# Substitutions in a nanobody against a TetR-family regulator

The target is a TetR-family regulatory protein from Actinomycetes: MATTRGSRRPTAEERRDQVLEVGISVFAEFGYHATKTADIAKRAGISQPYIYALFDDKKALFLACLQRSREQIRDAFAAAWTPRDTPEETLAVLGRTYRGLLGDTDARRLQMQGYAASADPEIREFMRRGFMEVSDMLRERTGADHATVARFMAAGNLLNLGAVLDLPSEYIDMVF

The starting binder is a nanobody (VHH): EVQLVESGGGLVQAGGSLRLSCVASGIGKLSPGMAWYRQPPGNERDWVATISYSKGFYADSVKGRFTVSRDNAKNTLYLQMNSLEPEDTATYYCWDVYRKIWGQGTLVTVSS

This is the structural model for those sequences.
């Protein structure tokens, strides 16, 4: 994200966005449990008390980072706003769109950290709801049956693994 | 109430560059998800680029030549278009992904 130049002070909304972008990177690297909000504040160039003016606690911040990453996927799928003639064609467009997101490794690692922290019931429910919302959106948008959407979701998760593990491209190319 | 106003279109020779702007008017702000579309003469609107917060995504036909960006302090979305080709001739529209509203469009004509 480009930093603002000049004399104008960032709004609270702009500072919240800054904290979320930094938080995505820090949580992606260290995970939910090992991350300290002080480290996020330091990297964002703000005070730790100011983080707590924006977010109630570390869990609230973590969930907001996960939500921001989910919103970026949703916005990227805007390329499929006009569905193709068949469910298969529409899913192929969405799959290619998702492959374009794999370069954002922090976002992909953050998603993994969300799954890894699912022993916490609130994080589990947030991750579960996000997964089901994507599944429902795919069925509604494409008309594909549940099994087809489940296979698409599974393939997307394999792409996530491929990105964070830096798997050979020929292995990943078989997925879609 | 929010309105989107595009500007920066015009006539340019092939190989040239243009920068389009889209300003959100009034007290509204750009949504986190904004997009550029284009409508070539006699054709349907085609997706060009989407920006989500700071991340840009591009149609294959413009990848490497076009760059989407935003300045939230100015409530402005940009599309930098380089290495323009006659096939890029179209009316360009900005689109707010969340509000589902279009701008009025700005015409880009690329001559050979």

The site is mostly helical. Three residues of the binder's CDR2 loop, Ser52, Tyr53 and Lys55, lie along the target's polar stretch of Arg68, Glu71, Gln72 and Asp75, with Lys55 also forming a salt bridge to target Asp104. The binder's Phe57 and Trp47 cover a more hydrophobic patch made of target Ala76, Ala79 and Leu101. Numbering is sequential along each chain and follows no antibody scheme.

Every structure and outcome here is computed, not measured. Each round makes a substitution in the binder and compares the result with the incumbent, the best design so far.

## Round 1: Tyr53Leu

Tyr53, in CDR2, rests against target Arg68 and Glu71 and hydrogen-bonds to Glu71. With leucine there, the design underperforms in silico, and no reliable pose emerges. Leucine offers neither a flat ring nor a hydrogen-bond donor, and either loss may matter.

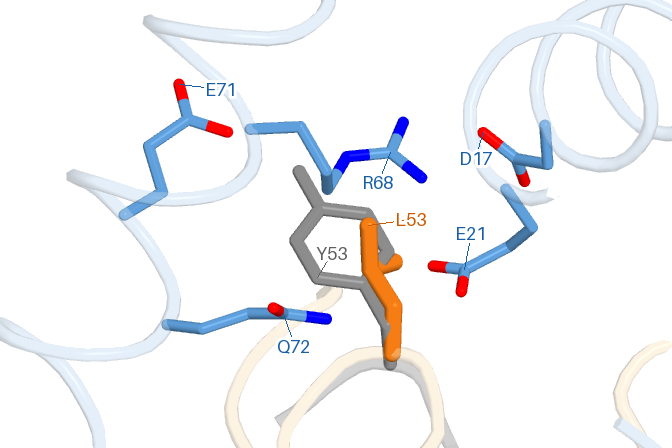
Tyr53Leu overlaid on the incumbent's pose near target Arg68 and Glu71, with the old side chain gray, the new one orange and target residues blue. Each close-up shows one of several predicted models, with close polar atoms joined by dashes; the text follows the consensus of the predictions, so the two can differ.

## Round 2: Tyr53His

Histidine replaces the same tyrosine, putting a smaller polar ring beside target Arg68 and Glu71. The variant ranks lower, and its placement is uncertain. Histidine can donate a hydrogen bond, but may be too short to do so while lying against the arginine.

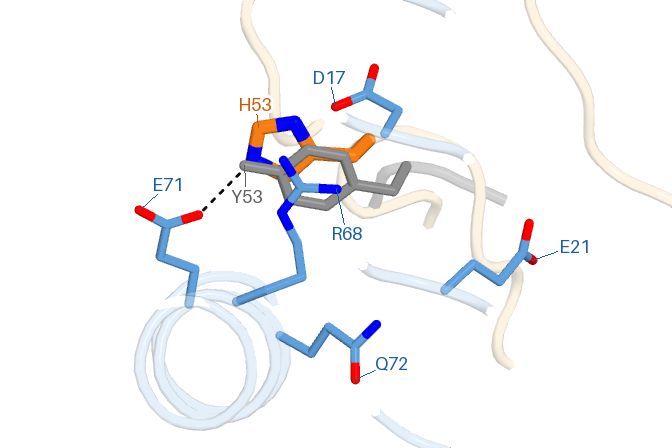
Tyr53His with target Arg68, Glu71 and Gln72.

## Round 3: Tyr53Pro

Proline trades the ring that contacts target Arg68 and Glu71 for a backbone constraint. By the model, this design is less likely to bind, and it finds no convincing pose. Proline has little reach and could also distort CDR2.

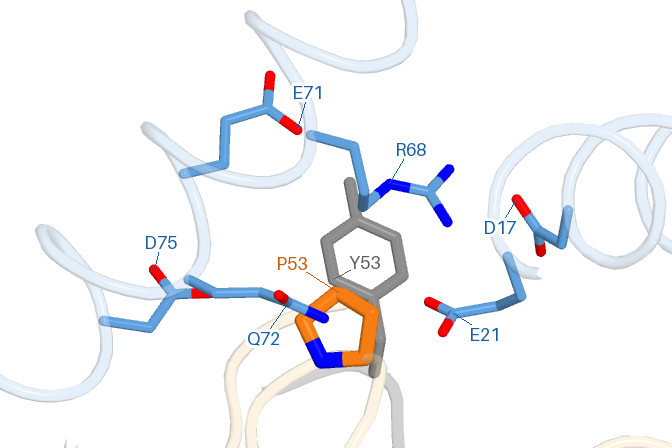
Tyr53Pro overlaid on the incumbent's pose, near target Arg68, Glu71 and Asp75.

## Round 4: Gly33Asp

Gly33, in CDR1, only grazes target Asp75. Aspartate here is inferior by the score and leaves the binding mode unresolved. It probably brings both bulk and negative charge too close to an acidic residue.

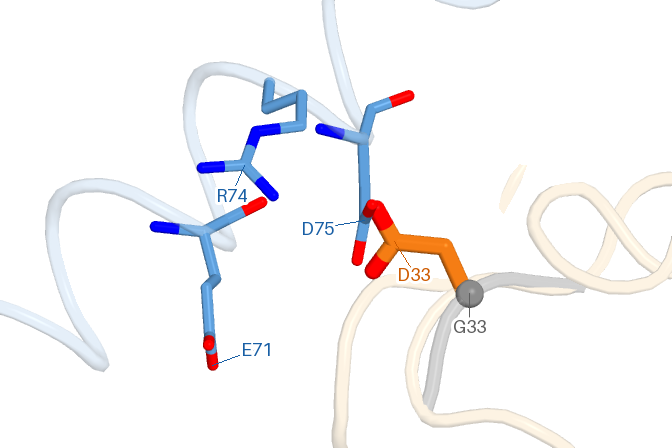
Gly33Asp overlaid on the incumbent's pose, near target Glu71, Arg74 and Asp75.

## Round 5: Tyr98Phe

Tyr98, in CDR3, leans on target Asp75 and hydrogen-bonds to it. Phenylalanine, which differs only in lacking the hydroxyl, ranks lower. The model cannot place the variant with confidence, suggesting that Asp75 needs a polar partner at this position.

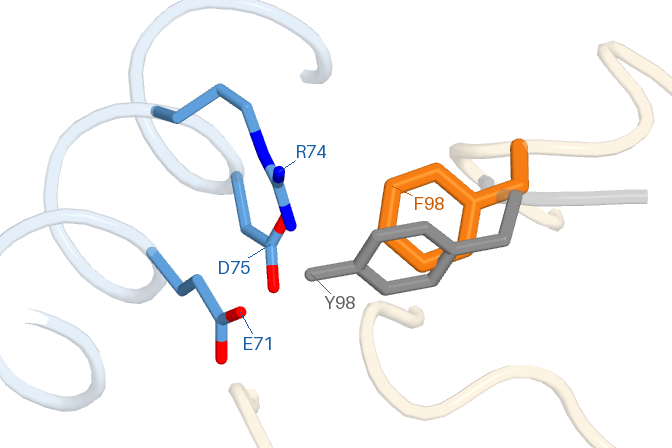
Tyr98Phe with target Glu71, Arg74 and Asp75.

## Round 6: Tyr53Trp

Tryptophan brings a larger ring system to the position where tyrosine meets target Arg68 and Glu71. The two designs rank about level, so the incumbent stays. Trp53 still lies against Arg68 and hydrogen-bonds to Glu71, though it no longer packs against that glutamate. A large aromatic group carrying a donor seems able to stand in for tyrosine.

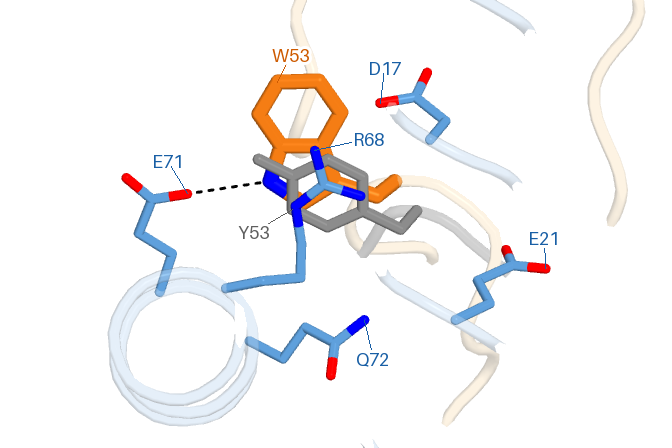
Tyr53Trp with target Arg68, Glu71 and Gln72.

## Round 7: Tyr53Glu

Glutamate puts a negative charge where tyrosine touches target Arg68 and Glu71. It underperforms in silico, with no dependable pose. Pairing with Arg68 is conceivable, but the lost ring and repulsion from Glu71 likely outweigh it.

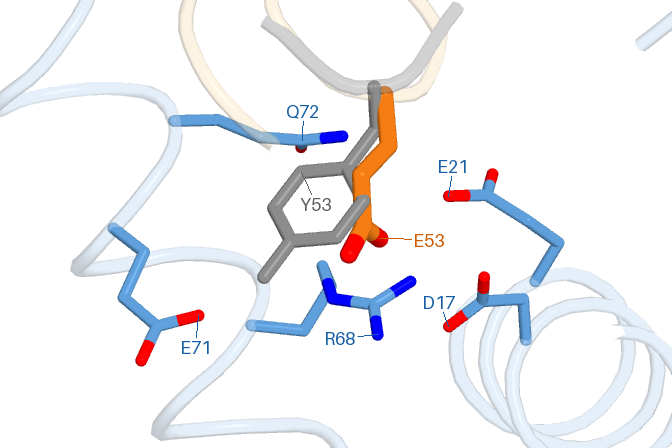
Tyr53Glu overlaid on the incumbent's pose, near target Arg68 and Glu71.

## Round 8: Ser54Phe

Ser54, in CDR2, makes only glancing contact with target Glu21. The phenylalanine variant is less likely to bind, by the model, and does not dock convincingly. A bulky hydrophobic ring may be hard to accommodate at this polar edge of the site.

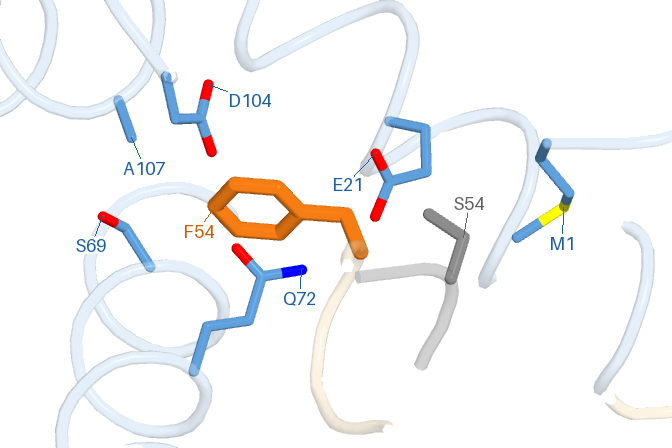
Ser54Phe overlaid on the incumbent's pose, near target Glu21, Gln72 and Asp104.

## Round 9: Ser52Asp

Ser52, also in CDR2, nestles against target Gln72 and Asp75 and hydrogen-bonds to Asp75. Aspartate ranks lower and yields no trustworthy complex. The likely cause is that a hydroxyl donor becomes a carboxylate facing another carboxylate.

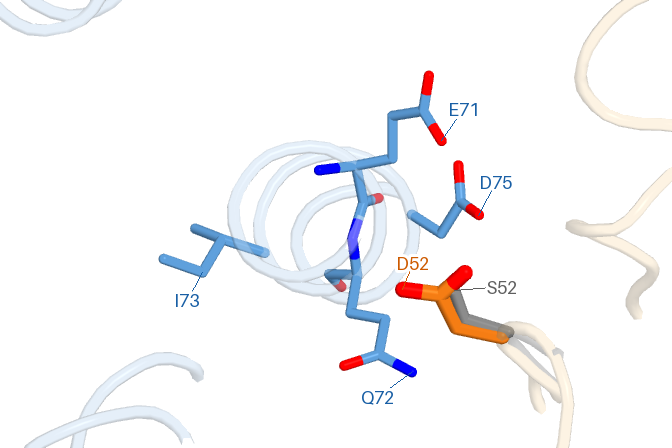
Ser52Asp overlaid on the incumbent's pose, near target Glu71, Gln72 and Asp75.

## Round 10: Lys29Arg

Lys29, in CDR1, forms a salt bridge with target Glu13, and arginine preserves its charge. The score hardly separates the two, and the incumbent is kept. Arg29 makes no lasting contact with the target, so this peripheral salt bridge appears to contribute little.

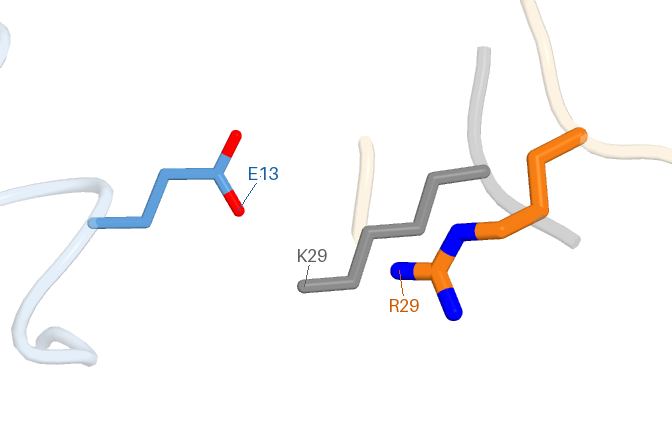
Lys29Arg with target Glu13.

## Round 11: Tyr53Met

Methionine offers a long, flexible chain in place of the ring against target Arg68 and Glu71. The result is inferior by the score, and the pose is ill-defined. As with leucine, hydrophobic bulk alone does not seem to replace tyrosine.

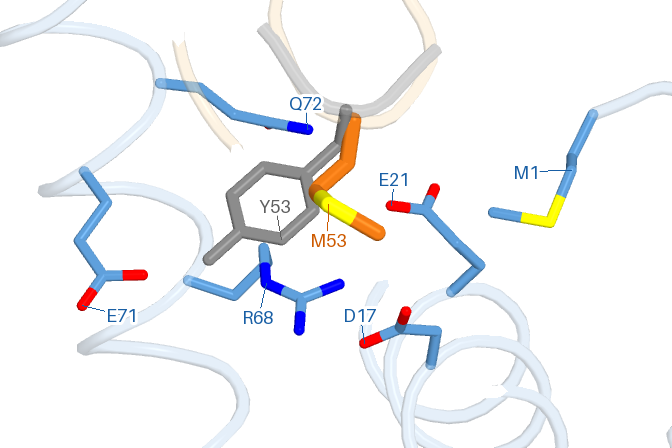
Tyr53Met overlaid on the incumbent's pose, near target Arg68, Glu71 and Gln72.

## Round 12: Ser54Gly

Glycine removes the serine side chain that brushes target Glu21. This design outperforms the incumbent in silico by a wide margin and takes its place.

Gly54 itself has no steady contact with the target, and the changes appear nearby. Binder Thr50 now packs against target Ala76, while Tyr53 gains a backbone hydrogen bond to Gln72 and loses its bond to Glu71. Glycine permits backbone angles that other residues disfavor, so it may let CDR2 settle more closely onto the helix. A need for flexibility or space would also fit the phenylalanine result.

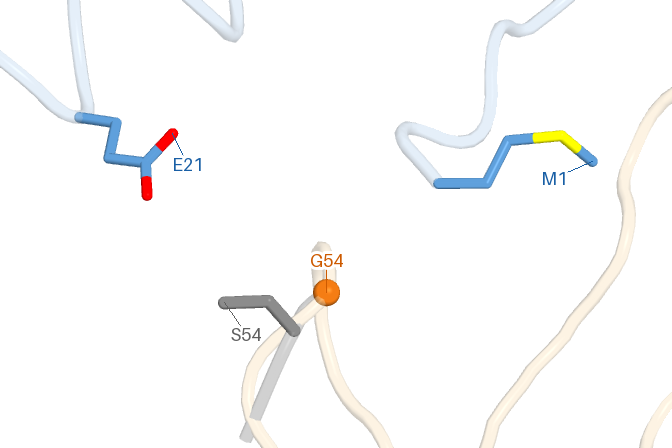
Ser54Gly with target Met1 and Glu21.

## Round 13: Thr50Gln

In the incumbent, which now carries Gly54, Thr50 of CDR2 sits against target Ala76. Glutamine ranks far lower, and no credible pose is found. Its longer polar side chain probably fits poorly where a compact threonine meets a small hydrophobic residue.

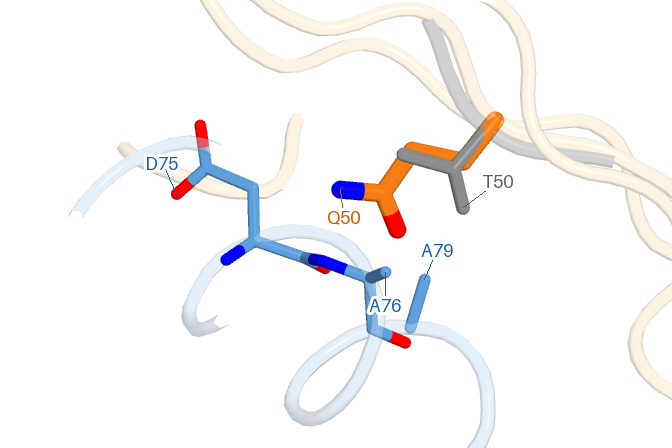
Thr50Gln overlaid on the incumbent's pose, near target Asp75, Ala76 and Ala79.

## Round 14: Val97Met

Val97, in CDR3, rests on target Asp75. With methionine, the design is much less likely to bind, by the model. Met97 touches Asp75, Ala78 and Ala79, but binder Thr50 loses its contact with Ala76. The longer side chain may prop the surfaces apart, a reminder that one residue can gain contacts at the expense of the overall fit.

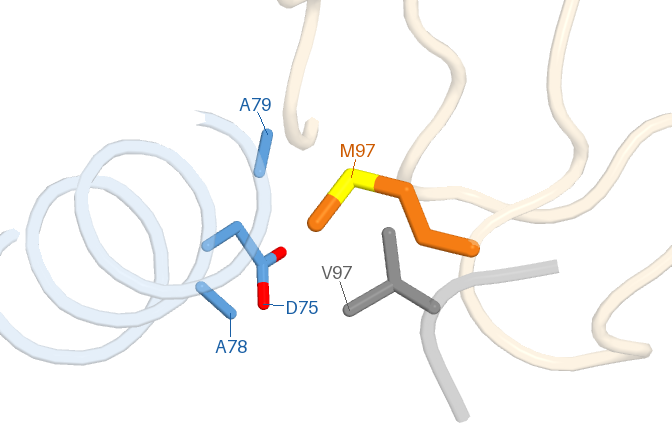
Val97Met with target Asp75, Ala78 and Ala79.

## Round 15: Tyr98Arg

Arginine replaces the CDR3 tyrosine that packs against and hydrogen-bonds to target Asp75. The variant is superior by the score and becomes the incumbent, retaining Gly54.

Arg98 forms a salt bridge with Asp75. Elsewhere, binder Glu44 pairs with target Arg84, Thr50 reaches Asp75, and Tyr53 regains its hydrogen bond to Glu71 while giving up the backbone bond to Gln72. Read alongside the phenylalanine variant, this suggests that position 98 benefits from a donor, preferably a positively charged one, though the other contacts may share in the gain.

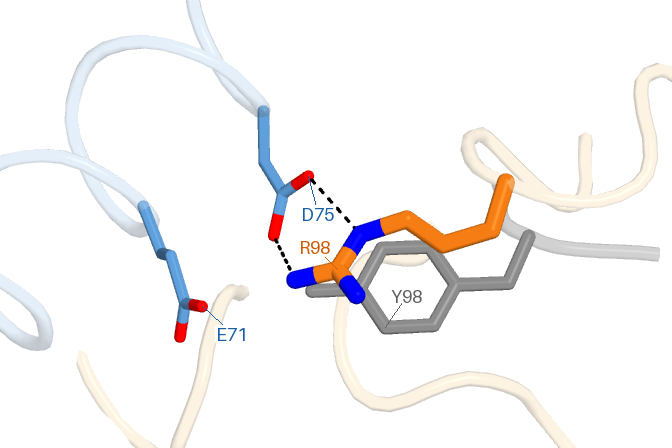
Tyr98Arg with target Glu71 and Asp75.

## Round 16: Tyr53Ala

Tyr53 now lies against target Arg68, Glu71 and Gln72, with a hydrogen bond to Glu71. Cutting it back to alanine makes the design underperform heavily in silico, with no settled pose. A methyl group presumably cannot cover this surface, even with Gly54 and Arg98 present.

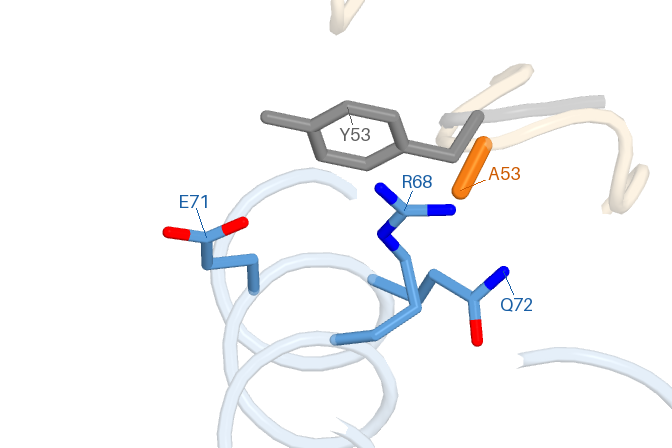
Tyr53Ala overlaid on the incumbent's pose, near target Arg68, Glu71 and Gln72.

## The resulting design

The best design carries Ser54Gly + Tyr98Arg: EVQLVESGGGLVQAGGSLRLSCVASGIGKLSPGMAWYRQPPGNERDWVATISYGKGFYADSVKGRFTVSRDNAKNTLYLQMNSLEPEDTATYYCWDVRRKIWGQGTLVTVSS

It ranks far higher than the starting nanobody, although its predicted interface is only moderately confident.

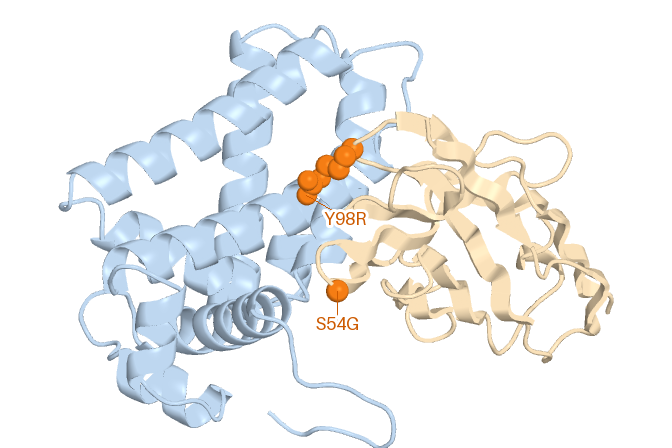
The whole final complex, with the target pale blue, the binder pale orange and the side chains that differ from the start as orange spheres.

## What this target wants from a binder

The predictions favor an interface centered on target Asp75, which accepts a hydrogen bond from binder Ser52 and forms a salt bridge with Arg98. They favor a small hydroxyl at position 52 and a positive donor at 98, and disfavor aspartate at 33 or 52 and phenylalanine at 98.

Over target Arg68 and Glu71, binder position 53 does best with a large aromatic donor, either tyrosine or tryptophan. Smaller, non-aromatic and acidic replacements all rank lower. The ring may matter more than the bond to Glu71, since the Gly54 design advances without that bond. At position 54 the model prefers glycine and disfavors a bulky ring.

Near the target's alanine-rich patch, compact Thr50 and Val97 fare much better than longer glutamine and methionine. Binder Tyr37, Trp47 and Phe57 cover that patch, while Lys55 and Glu44 pair with target Asp104 and Arg84, but these positions are untested. So is binder Lys100, which sits close to the like-charged target Arg141. Overall, the predictions favor donors facing the acidic residues, a broad ring at 53, flexibility beside it and no extra bulk against the alanines.